# Side-chain replacements in a nanobody designed against a sulfur carrier protein

The target is the molybdopterin synthase sulfur carrier subunit from Alphaproteobacteria.

Target sequence: MTKLLFFGRTRDAAGCGEMDCEIPAAIESVADLRAWIASRDPALGAVLAARDIRVAADQCICVNEGASIRGASEIAFMPPLSGG

Starting nanobody, numbered sequentially along the chain: EVQLVESGGGVVQPGGSLRLSCAASGFTFSDYWMHWVRQAPGKGPEWVSSIDSDGNMLLYADSVKGRFTISRDNSKNTLYLQMNSLRPEDTALYYCARTGRGSSSPPTNISGYDYSSQGTLVTVSS

All structures and binding effects described here come from computation rather than measurement.

## The binder loops and the region around target R40

The first candidate carries P106E in the binder's third complementarity-determining region (CDR3), and is predicted to bind about as tightly as the starting design. Proline rests against target G15, whereas glutamate finds no lasting partner, and binder S105 loses its hydrogen bond to the backbone of target A13. Neither contact seems essential, and the starting design remains the incumbent, the best design so far.

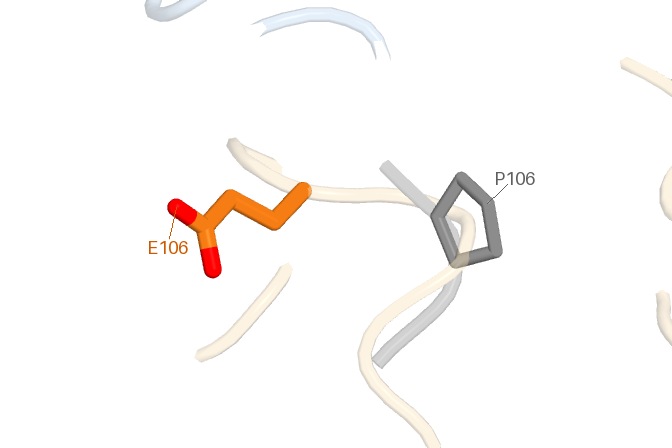
P106E, with the old binder laid onto the new pose, the old side chain gray and the new orange; target residues, blue in close-ups, are too distant to appear. In every panel, a dashed line is a polar contact in that particular model; only those that persist from model to model count as bonds in the text.

Candidate D52Y, in CDR2, shows a loss in predicted affinity. The aspartate forms a salt bridge with R40, on a target helix, while the tyrosine variant cannot be placed reliably. A bulky, neutral ring is probably a poor substitute for the compact carboxylate, and D52 stays.

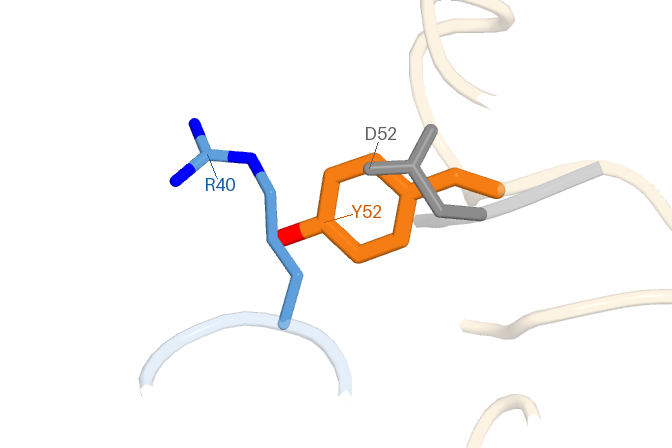
Binder replacement D52Y beside target R40.

With L58I, at the end of CDR2, the nanobody is expected to be about as good a binder as the incumbent. Both isomers form a main-chain hydrogen bond with D20 on a target strand, an interaction that needs no particular side chain. The bond from binder S105 to target A13 again disappears at no evident cost. Leucine is retained.

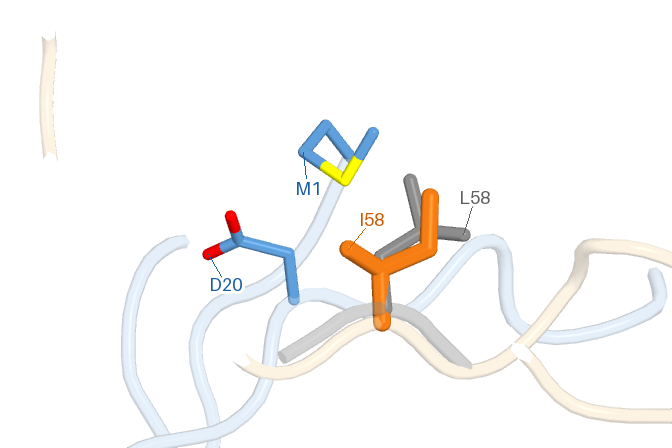
Binder replacement L58I with target M1 and D20.

The complex with the CDR1 candidate W33Y is predicted to be far weaker than the incumbent's. Tryptophan makes a hydrogen bond to the backbone of target R40; with tyrosine, the binding geometry becomes uncertain. Although also aromatic, tyrosine presumably cannot reproduce the shape of the indole or the position of its donor, and it is set aside.

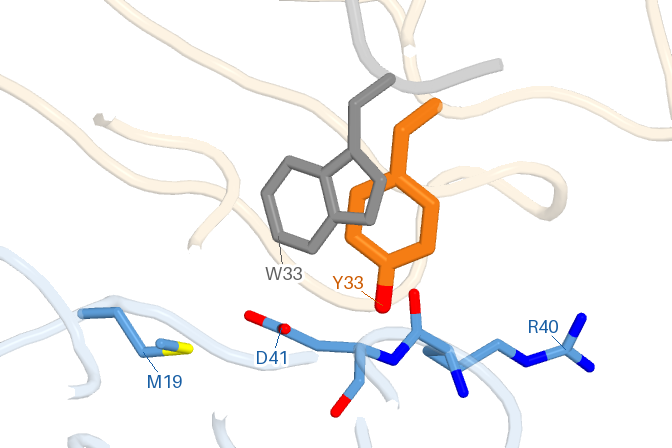
Binder replacement W33Y with target M19, R40 and D41.

Candidate D54E, in CDR2, yields a gain in computed affinity. Both acids lie against target R40 and form a salt bridge with it, while binder S105 loses its bond to target A13. The longer glutamate may reach the arginine more comfortably, though the contacts alone do not explain the gain. This candidate becomes the incumbent.

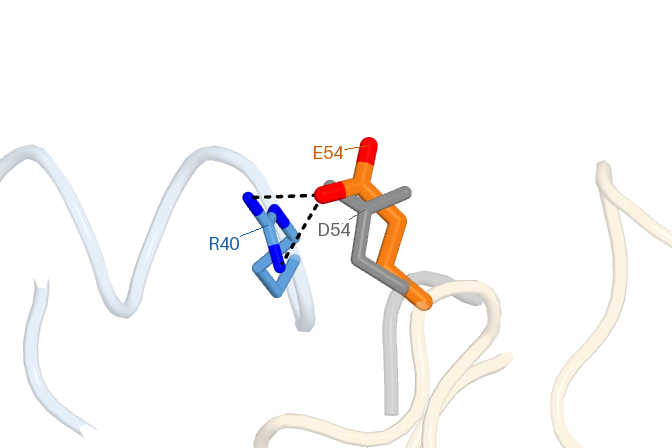
Binder replacement D54E beside target R40.

## Binder positions in CDR3 and CDR1

The CDR3 replacement T108S gives a binder predicted to be on a par with the incumbent. Neither residue holds a persistent contact with the target. Serine preserves the small size and the hydroxyl, so the methyl group appears to matter little here. The incumbent is unchanged.

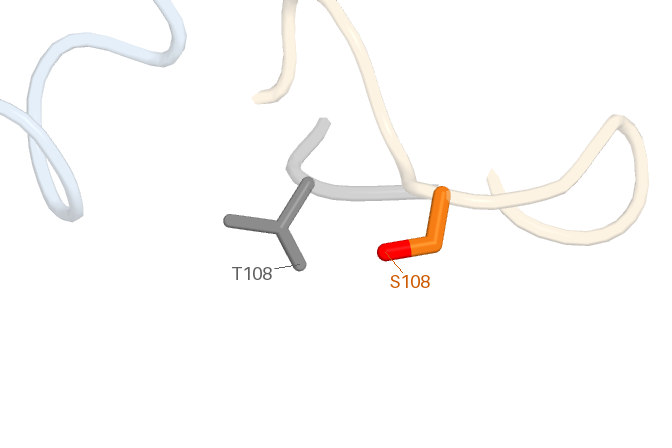
T108S, with the old binder laid onto the new pose and no target residue near enough to draw.

The W33D candidate is modelled as binding far less tightly than the incumbent and is dropped. Where tryptophan bonds to the backbone of target R40, aspartate leaves no dependable arrangement of the complex. An acid near an arginine might look attractive, but charge apparently cannot replace the large ring and its hydrogen-bond donor.

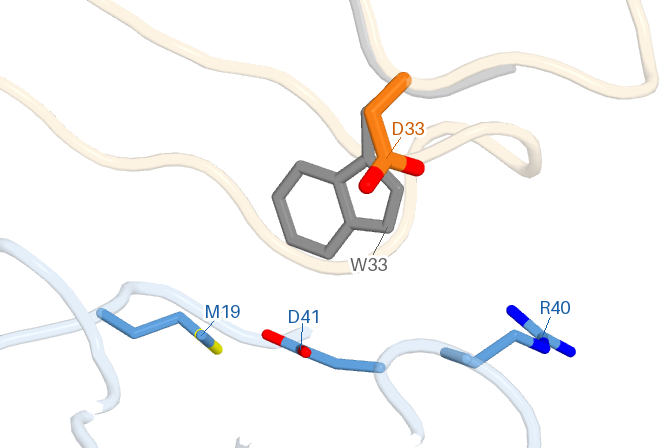
W33D laid onto the earlier design's pose, with target M19, R40 and D41.

For T108F, the prediction is a large loss in affinity. Threonine has no stable target contact to lose, yet phenylalanine leaves the nanobody's placement in doubt. Since serine is tolerated, the ring may crowd the nearby target surface or distort CDR3. Threonine stays.

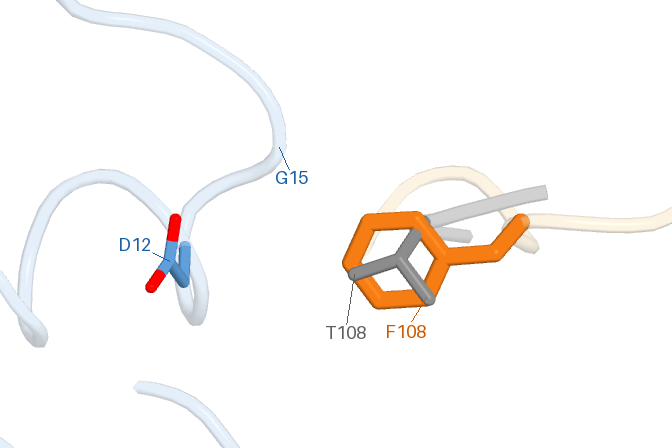
Binder replacement T108F with target D12 and G15.

## CDR2 between the target strand and helix

Candidate N56T is predicted to be a worse binder than the incumbent and is not kept. Like asparagine, threonine pairs with the main chain of target E22 and touches target W36, but binder S105 loses its hydrogen bond to target D41. The β-branched side chain may shift CDR2 enough to alter how the rest of the binder sits.

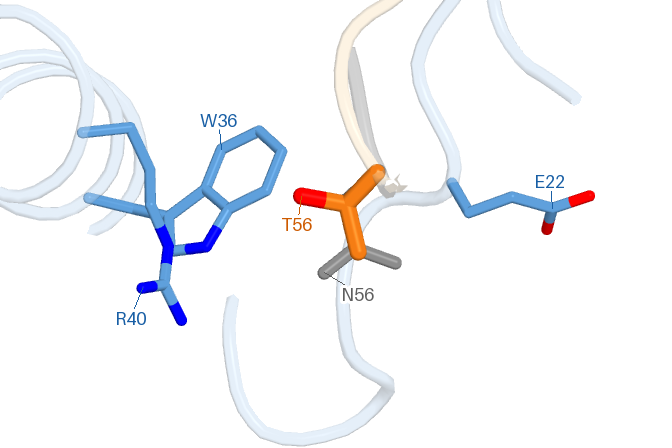
Binder replacement N56T with target E22, W36 and R40.

With D52L, the modelled complex is far weaker than the incumbent's. Leucine resembles aspartate in branching but cannot form the salt bridge with target R40, and no trustworthy pose emerges. Together with D52Y, this suggests that the carboxylate itself matters, and D52 again stays.

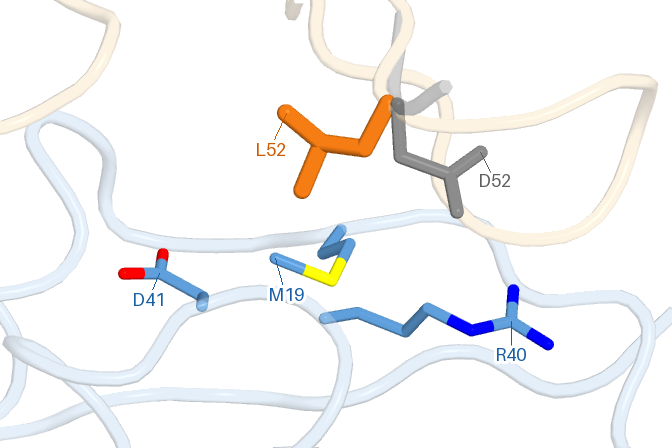
D52L laid onto the earlier design's pose, with target M19, R40 and D41.

Candidate N56K shows essentially no change in computed affinity. Lysine preserves the main-chain bond with target E22 and the contact with target W36, and adds packing and a salt bridge with E22. The cost of desolvating and ordering a flexible, charged side chain may cancel that benefit. The incumbent keeps N56.

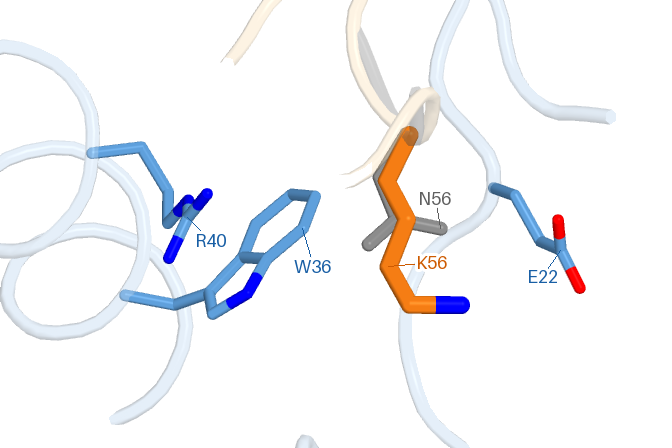
Binder replacement N56K with target E22, W36 and R40.

M57W is expected to make a far worse binder than the incumbent. Methionine nestles among target M19 and C21 on the strand and W36, I37 and R40 on the helix, whereas the tryptophan variant has no well-defined binding mode. This largely hydrophobic pocket probably suits a slim, flexible chain better than a rigid double ring, and methionine is retained.

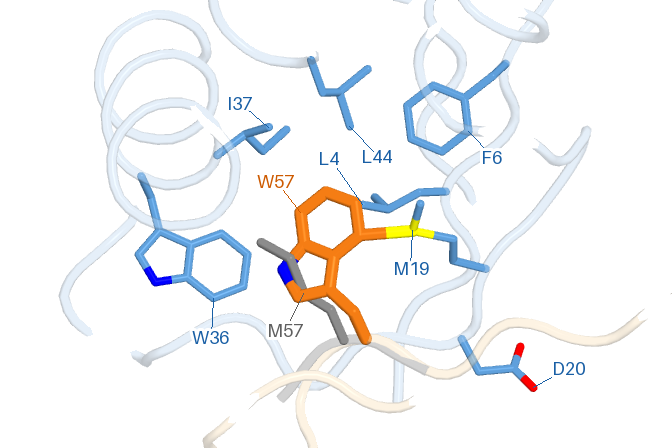
Binder replacement M57W among target L4, F6, M19, D20, W36, I37 and L44.

The L58F candidate is predicted to bind more tightly than the incumbent. Phenylalanine keeps leucine's main-chain bond with target D20 and also lies against target M1, D20 and E22, while binder S105 regains its bond to the backbone of target A13. The broad ring plausibly covers nonpolar parts of these residues that leucine misses. L58F joins D54E in the new incumbent.

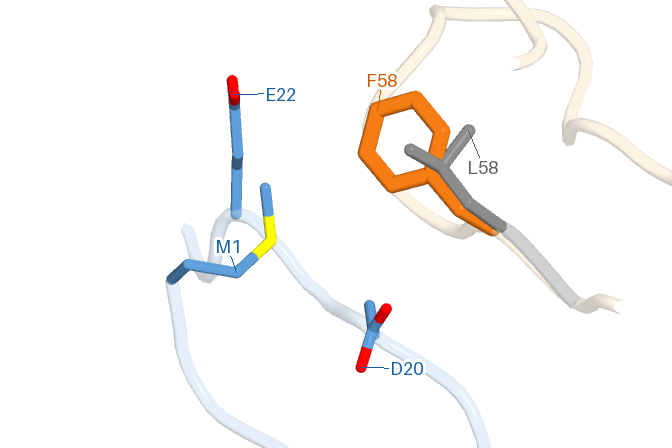
Binder replacement L58F with target M1, D20 and E22.

Candidate F58Y brings a large loss in predicted affinity. Tyrosine touches the same target residues, M1, D20 and E22, and keeps the main-chain bond, so the contacts offer no explanation. One possibility is that the added hydroxyl sheds water without gaining a well-placed partner. Phenylalanine remains.

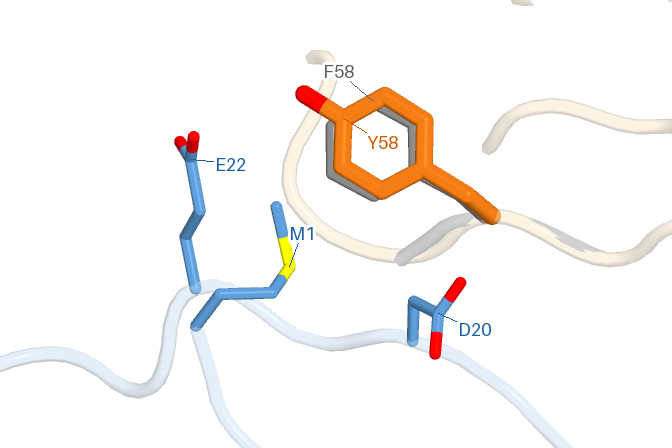
Binder replacement F58Y with target M1, D20 and E22.

With M57H, the nanobody is computed to be a far poorer binder than the incumbent. Methionine's fit among target M19, C21, W36, I37 and R40 gives way to an uncertain pose. Histidine is smaller than tryptophan but also rigid, and more polar, so both results are consistent with a pocket that prefers a pliable, nonpolar occupant. M57 stays.

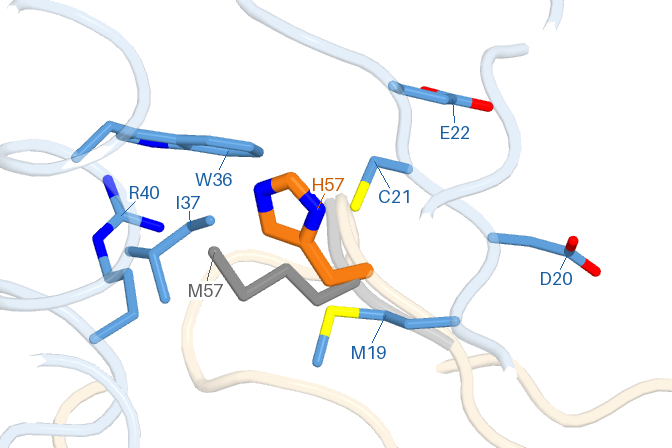
M57H laid onto the earlier design's pose, with target M19 through E22, W36, I37 and R40.

## CDR3 and the surface around target G15

The complex with R101S, in CDR3, is predicted to be far tighter than the incumbent's. Neither arginine nor serine steadily touches the target, and the differences lie elsewhere. Binder N56 and T108 gain hydrogen bonds to the backbones of target E22 and G15, respectively, and binder P106 settles against target A13. Meanwhile, binder W47 parts from target C16, and binder S104 loses its hydrogen bond and packing with target D41. Removing a long, charged side chain may let CDR3 seat more favorably. The replacement is carried forward.

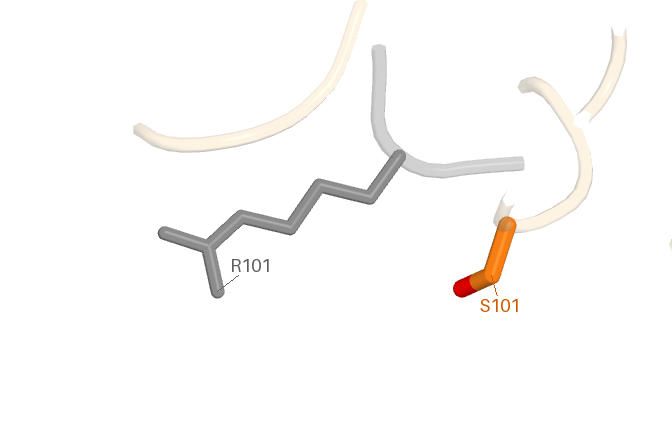
Binder replacement R101S, with no target residue close enough to be shown.

## The interface as a whole

The best design overall combines D54E, L58F and R101S. Its interface is modelled with confidence, and its predicted binding is far stronger than that of the starting nanobody.

Final sequence: EVQLVESGGGVVQPGGSLRLSCAASGFTFSDYWMHWVRQAPGKGPEWVSSIDSEGNMFLYADSVKGRFTISRDNSKNTLYLQMNSLRPEDTALYYCARTGSGSSSPPTNISGYDYSSQGTLVTVSS

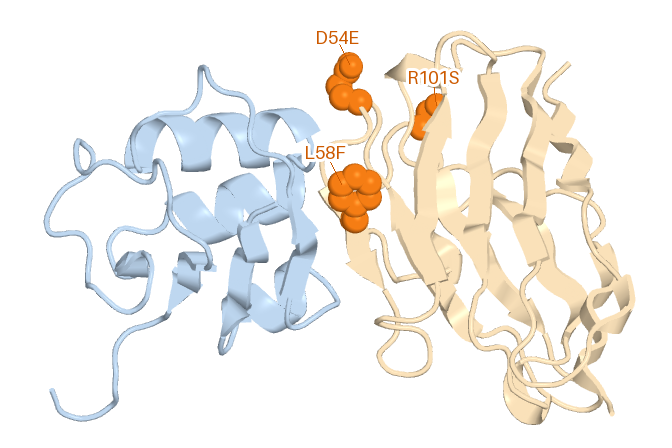
The whole final complex, with the target pale blue, the binder pale orange and the side chains changed by D54E, L58F and R101S as orange spheres.

The predictions favor a binder that engages target R40 with tryptophan at position 33 and aspartate at 52. Glutamate is preferred to aspartate at binder position 54, although its salt bridge is not among the final design's steady contacts. Along the target strand, binder positions 56 and 58 supply main-chain hydrogen bonds, with asparagine or lysine suiting 56 and phenylalanine suiting 58. Between them, a flexible methionine fills the pocket bounded by strand and helix. Binder L59, against target C16 and M19, and binder K65, paired with target E18, extend this surface, though neither is varied here.

In CDR3, the predictions favor serine over arginine at 101 and a small hydroxyl-bearing residue at 108, with P106 and T108 meeting the target around G15 in the final design. They disfavor exchanging W33 for tyrosine or aspartate, losing the charge at 52, threonine at 56, rings at 57 or 108, and a ring hydroxyl at 58. An added contact does not guarantee better predicted affinity, and a position with no steady contact can still influence it strongly.